Scientist: How does a nanobody grip a surface where acidic side chains sit among greasy ones, without burying a charge unpaired? The target is the sulfurtransferase complex subunit TusB from a Candidatus Manganitrophaceae bacterium.

Its sequence is: MNKKKTLHILKNKKDQTPLDFIKQIEGAQKIAIILIQNAVLMDLSVLKTQPLVLAEDPCVNIKTSHQKISYEEMLAMIFEYDAVVSW

The starting nanobody is: QVQLQESGGGLVQAGGSLRLSCAASGRNVRALVYGWFRQAPGKEREFVAAIRWSDGSTKYVDSVKGRFTISRDNSKNTVYLEMNSLKPEDTAVYYCGAGFPPTSKGNFADYVDYWGQGTQVTVSS

Computed backbone of the complex, before any changes:
């Protein structure tokens, strides 16, 4: 009925493999991306999917333009999404 | 799984007021963004207003700003749409929708995972 929902958690700004993979599937799946640690600095302009950052993460720079989510929202996504992929 | 039940629709004269309710049940209902949408006969469903449960932030379509207010009641897991100064062009079936925070540019409806069945609002002149 609905597209598969897949949550991707990225933690390493130097690893471009997740972006290459996500770009290939974001038309076929509902993708959410959470950036943690230094990945909050990644440039995701190549993707249609806009990333989320955890508001409570000490690595989150207040100058980032990324949408912030609460810990409660992140946990709900982890629980309810069809798949969670950590990179 | 989340279920949404709208209520509060009905017939009202132009200039009148109506309050719609959307009762949410299921798990993680406090981690969602809720929206009101409407669909007039022969038209596509259109966005009206949204509220993010976590921080109470809201958005409205321009045609309802200043007339409609979206709100939430933490104690009842219920979202409201207070509609004032109603016009005949507000006549539609109103739907409650809910989903996780949007993760791409585009229409909020694309992020709605759960829909209610709708409630009819009719504004007579």
């Amino acid at each position: 009925m609905n597209k598969k929902k897949t949550l991707h958690i990225l933690k390493n700004k130097k690893d471009q493999t997740p972006l290459d993979f996500i770009k290939q599937i974001e038309g076929a799946q509902k993708i959410a991306i959470i950036l943690i640690q230094n990945a909050v600095l990644m440039d995701l302009s190549v993707l249609k999917t806009q990333p989320l950052v955890l508001a409570e993460d000490p690595c989150v720079n207040i100058k980032t333009s990324h949408q912030k989510i609460s810990y409660e929202e992140m946990l709900a996504m982890i629980f309810e999404y069809d798949a969670v992929v950590s990179w | 799984q989340v279920q949404l039940q709208e209520s509060g629709g009905g017939l009202v004269q132009a200039g009148g007021s109506l309050r719609l309710s959307c009762a949410a049940s299921g798990r993680n209902v406090r981690a969602l963004v809720y929206g009101w949408f409407r669909q007039a006969p022969g038209k596509e469903r259109e966005f009206v207003a949204a509220i993010r449960w976590s921080d109470g932030s809201t958005k409205y379509v321009d045609s309802v700003k200043g007339r409609f207010t979206i709100s939430r009641d933490n104690s009842k897991n219920t979202v409201y749409l207070e509609m004032n100064s109603l016009k005949p062009e507000d006549t539609a079936v109103y739907y409650c929708g809910a989903g996780f925070p949007p993760t791409s540019k585009g229409n909020f409806a694309d992020y709605v995972d759960y829909w209610g069945q709708g409630t009819q609002v009719t504004v007579s002149s």

Colleague: That mixture lies along a target helix, from E72 to E80, flanked by loops and strands. Numbering is sequential along each chain, with no antibody scheme. All structures and outcomes here are computed predictions, unconfirmed by experiment.

Scientist: With that nanobody as the baseline, what do R27Y and R52N do?

Colleague: Predicted binding is much weaker. In the baseline, CDR1's R27 lies against target F79 and forms a salt bridge with E80. CDR2's R52 pairs with target E73 and hydrogen-bonds to Q67 and the K68 backbone. The variant cannot be placed reliably, plausibly because neutral replacements cannot supply those charge pairs.

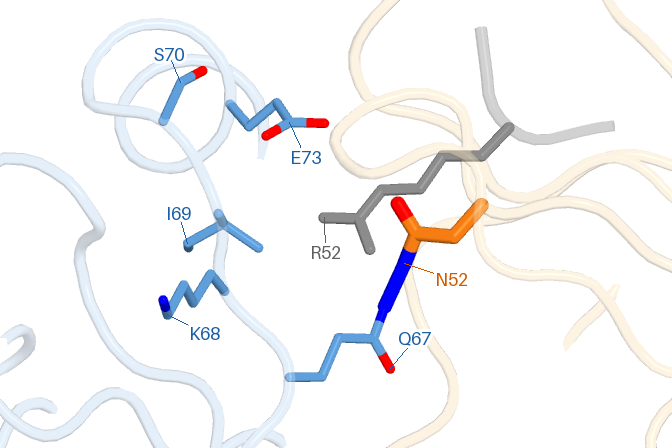
R52N near target Q67, K68 and E73, with the old side chain gray, the new one orange and target residues blue. In every panel, a dashed line is a polar contact in that particular model; the text counts only contacts that most of the models share.

Scientist: What about R30Y with R52Y?

Colleague: The pair gives weaker predicted binding and an uncertain pose. Binder R30, in CDR1, has no lasting target contact, so suspicion falls on R52, whose charge tyrosine cannot replace.

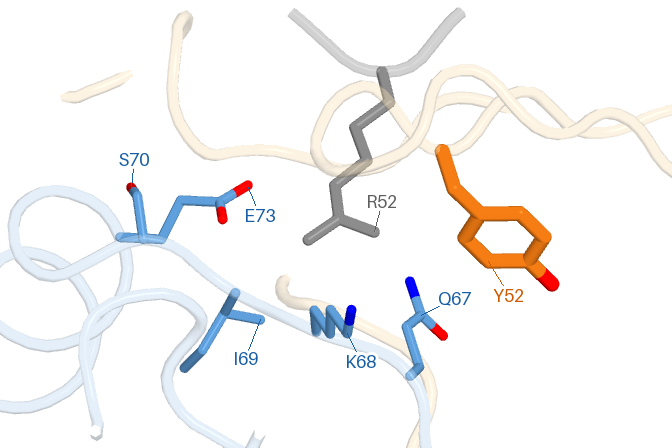
R52Y beside target Q67, K68 and E73.

Scientist: And A31Y with T103H?

Colleague: Predicted binding is about the same, so the baseline stays. In CDR1, Y31 extends alanine's contact with target E73 to E72 and A76. In CDR3, H103 keeps threonine's contacts with target A32 and L52 and its backbone bond with Q50, but loses a hydrogen bond to the target I31 backbone. Binder S54 also stops nestling against E73, and P102 loses its backbone bond to Q67. Gains and losses may cancel.

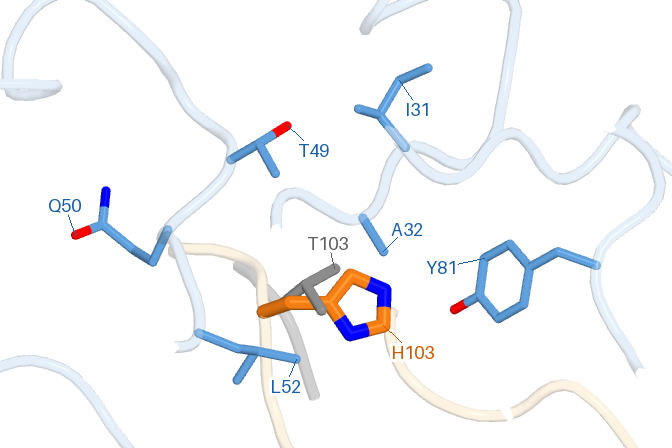
T103H among target I31, A32, Q50 and L52.

Scientist: How do R52G and F100Y fare?

Colleague: They leave predicted binding far weaker, with no dependable pose. Glycine removes the side chain that reaches target E73. CDR3's F100 rests against target A76, M77, E80 and Y81, where an added hydroxyl might be awkward, but this round cannot separate the effects.

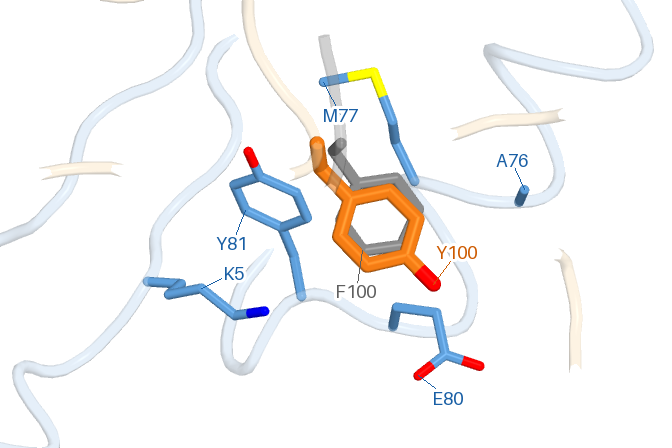
F100Y near target A76, M77, E80 and Y81.

Scientist: Suppose R52Y comes with T103S?

Colleague: Binding is predicted to be weaker, and the placement is unresolved. Serine lacks threonine's methyl group, which may help it fit against target A32 and L52. Losing R52 could equally account for the result.

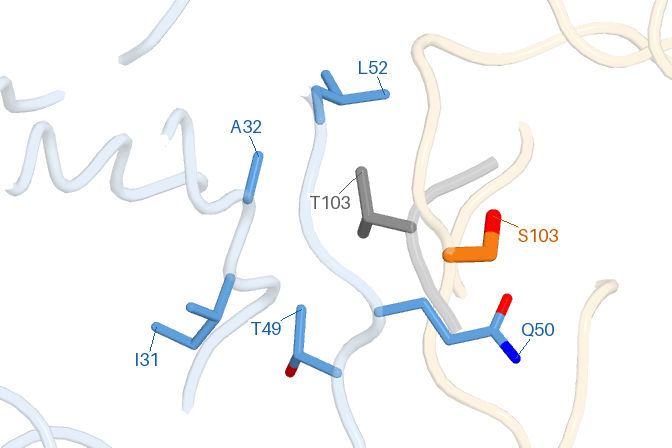
T103S beside target I31, A32, Q50 and L52.

Scientist: What happens with N28G and G99V?

Colleague: Much weaker binding is predicted, without a trustworthy pose. CDR1's N28 touches target A76 and hydrogen-bonds to E80, which a glycine has no side chain to do. G99 makes no regular target contact, though a branched valine could distort CDR3.

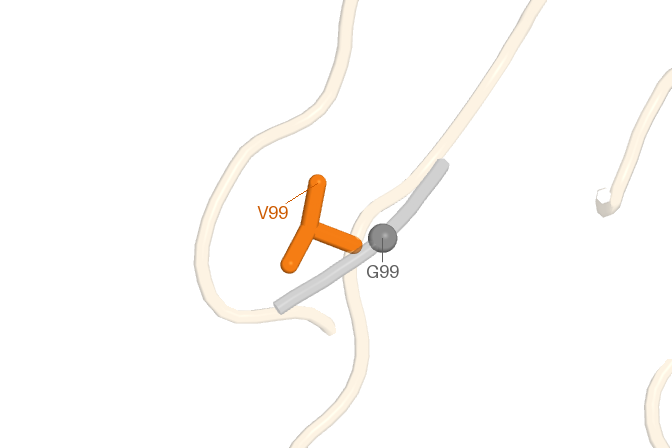
G99V laid onto the baseline pose, with no target residue close enough to draw.

Scientist: And S104K with D110G, both in CDR3?

Colleague: Predicted binding comes out far weaker, and no clear pose emerges. Binder S104 only grazes target K48, T49 and Q50, and D110 only brushes target K30. Such faint contacts explain little, although both mutations add net positive charge near target lysines.

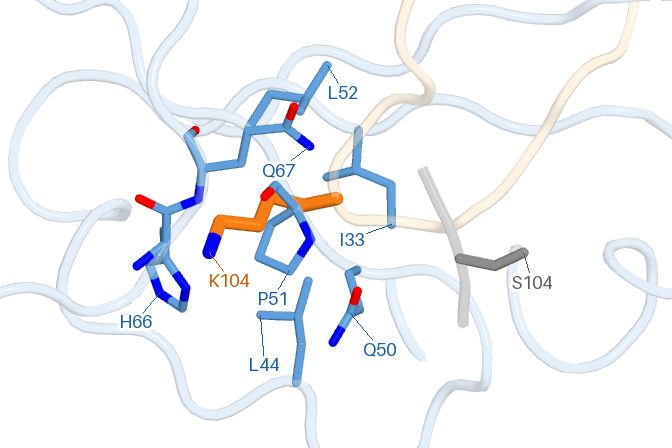
S104K laid onto the baseline pose, near target Q50, P51 and L52.

Scientist: What does the round with R52T and V112I show?

Colleague: Weaker predicted binding, again with doubtful placement. CDR3's V112 hardly meets target K30, and isoleucine is a conservative replacement. The likelier cause is that short, neutral threonine cannot span from target E73 to the Q67 loop as arginine does.

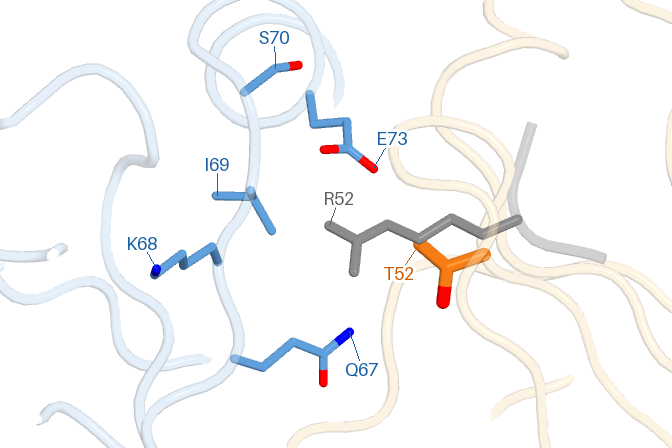
R52T near target Q67, K68 and E73.

Scientist: How about F100E and K105R?

Colleague: Predicted binding becomes much weaker, and the complex has no settled arrangement. CDR3's K105 leans on target Q50, and arginine preserves its charge. F100E looks more disruptive, putting a carboxylate on a largely nonpolar patch beside target E80.

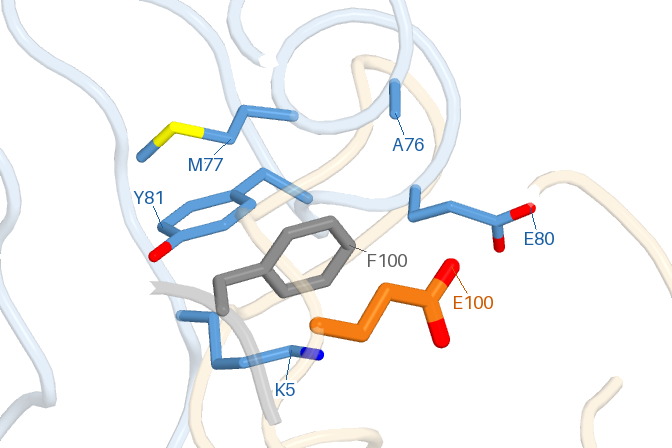
F100E laid onto the baseline pose, near target A76, M77, E80 and Y81.

Scientist: And R52F with F100M?

Colleague: The prediction is weaker binding, with no reliable pose. Methionine keeps binder position 100 hydrophobic, but phenylalanine offers neither R52's charge nor its side-chain hydrogen bonds. Every R52 replacement so far fares poorly, though always alongside another mutation.

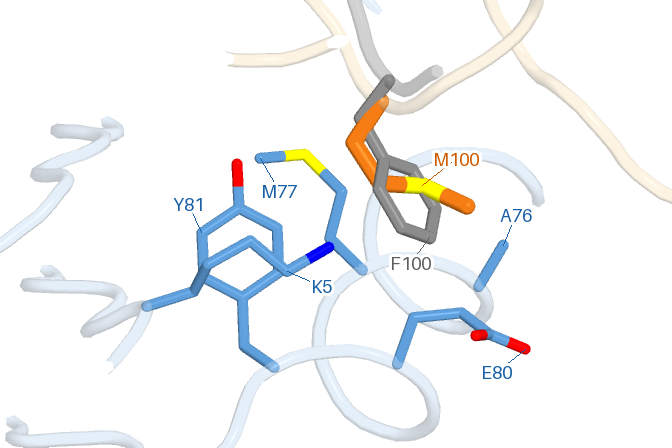
F100M beside target A76, M77, E80 and Y81.

Scientist: What comes of A31D and S104A?

Colleague: Far weaker predicted binding, and the pose is again in doubt. Binder A31 touches target E73, with E72 nearby, so aspartate probably meets repulsion. S104A removes a hydroxyl from a marginal contact, and its share is unknown.

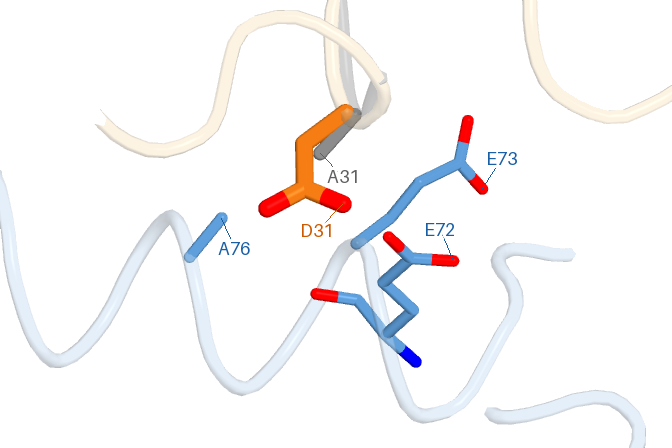
A31D laid onto the baseline pose, near target E72, E73 and A76.

Scientist: What about F100L with T103F?

Colleague: Predicted binding is stronger, and this becomes the baseline. L100 covers the same target residues as phenylalanine. F103 gives up threonine's contacts with target I31, A32, Q50 and L52, and its backbone bonds to Q67, as P102's previously did. Binder P101 gains contact with target E73 and M77, plus a backbone hydrogen bond to Y81. Meanwhile, binder K105 leaves Q50 and D113 loses its salt bridge with target K30. CDR3 seems to resettle toward the helix, though neither mutation can take sole credit.

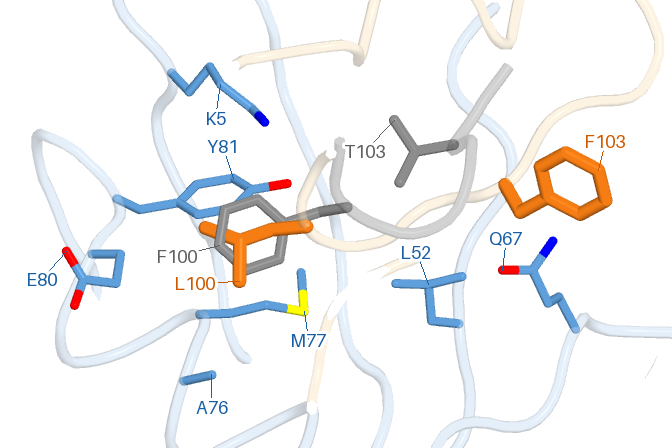
F100L and T103F amid target L52, Q67, A76, M77, E80 and Y81.

Scientist: On that baseline, what do A31G and G99Q do?

Colleague: They make predicted binding stronger, and both are kept. Binder G31 only skims target E72, E73 and A76, while Q99 has no persistent contact. Elsewhere, R27 settles against target F79, N28 against L75 and F103 against E73, although N28 loses its hydrogen bond to E80 and L100 its contact with M77. The benefit is probably indirect, through how the loops sit.

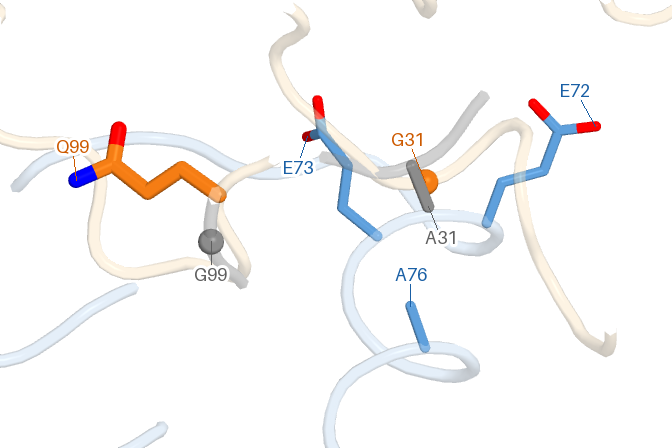
A31G and G99Q, with target E72, E73 and A76.

Scientist: And R27W with F103L?

Colleague: Binding is expected to be much weaker, so neither is kept. Like arginine, W27 lies against target F79, but it brings no charge to the acidic helix. L103 loses the backbone bond to target Q67 and the contact with E73, only brushing L52, Q67, M77 and Y81. Leucine may seat this loop poorly, though W27 could contribute.

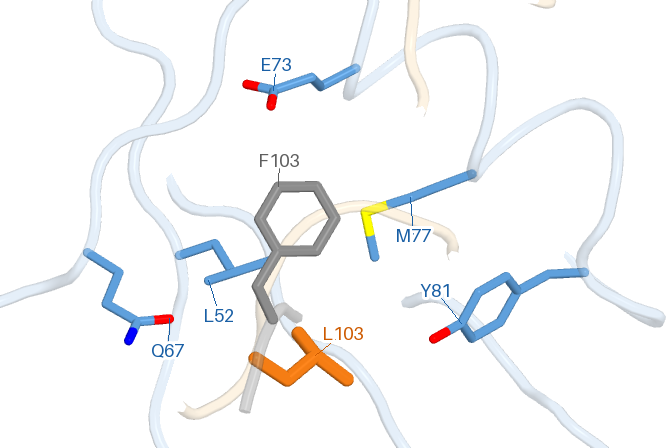
F103L among target L52, Q67, E73, M77 and Y81.

Scientist: How do L32F and K105G compare?

Colleague: Predicted binding is essentially unchanged, and the baseline stands. In CDR1, F32 makes fuller contact with target A76 than leucine does, and F103 gains contact with Q67. Neither lysine nor glycine at binder position 105 engages the target. Extra contact need not mean a better design.

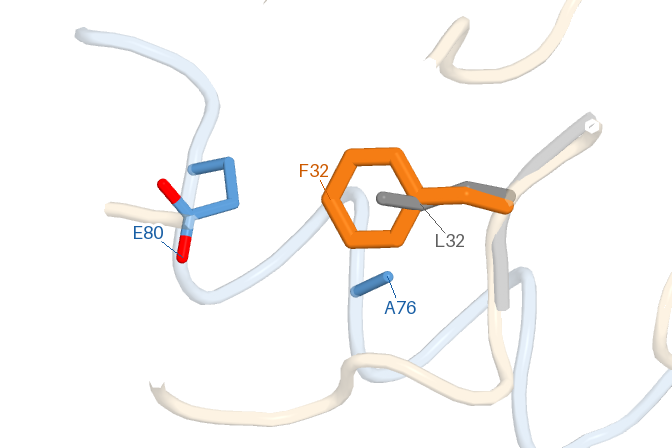
L32F near target A76 and E80.

Scientist: What do F108K and Y111N do?

Colleague: This pair yields stronger predicted binding and is carried forward. Neither CDR3 position holds a target contact before or after, so contacts do not explain it. Replacing aromatics with polar residues might alter the loop's preferred shape.

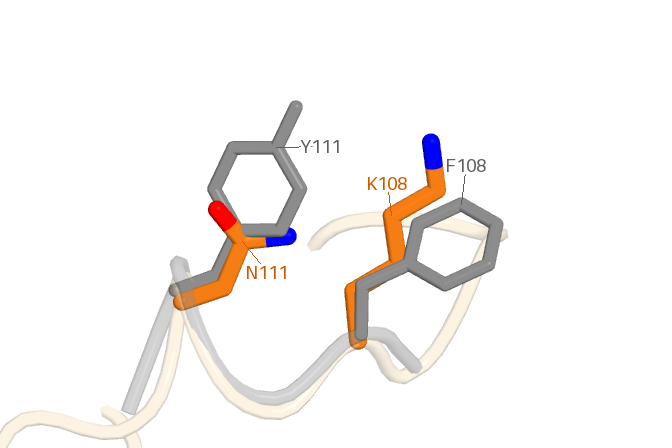
F108K and Y111N, with no target residue close enough to draw.

Scientist: Which design is best overall?

Colleague: The one carrying A31G, G99Q, F100L, T103F, F108K and Y111N. Its predicted binding is far stronger than the starting nanobody's, and its interface is modelled with confidence.

Its sequence is: QVQLQESGGGLVQAGGSLRLSCAASGRNVRGLVYGWFRQAPGKEREFVAAIRWSDGSTKYVDSVKGRFTISRDNSKNTVYLEMNSLKPEDTAVYYCGAQLPPFSKGNKADNVDYWGQGTQVTVSS

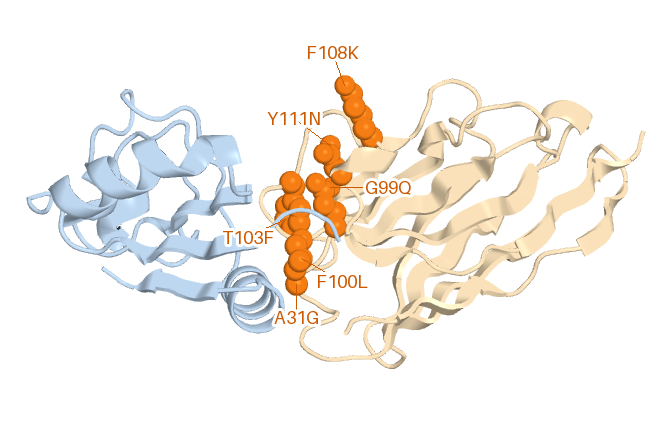
The final complex, with the target pale blue, the binder pale orange and side chains that differ from the start as orange spheres.

Scientist: So what does this target want from a binder?

Colleague: The predictions favor polar partners for the helix's acids and nonpolar cover beside them. In CDR2, that means arginine at 52, pairing with target E73 and bonding to the K68 backbone, with S54 also hydrogen-bonding to E73. In CDR1, R27 and N28 rest against target F79, L75 and A76.

In CDR3, they favor hydrophobic leucine at 100 against target A76, E80 and Y81, together with phenylalanine at 103 against E73, its backbone bonded to Q67. Between these, P101 meets target I69, E73 and M77, and P102 meets L52. Binder D113 pairs with target K5, and Y114 hydrogen-bonds to E80. Glycine at 31 and polar residues at 99, 108 and 111 accompany the gains without steady contacts.

The predictions argue against replacing R52, putting acids at binder positions 31 or 100, and combining W27 with L103. Because every mutation comes with a partner, each single-position preference remains an inference.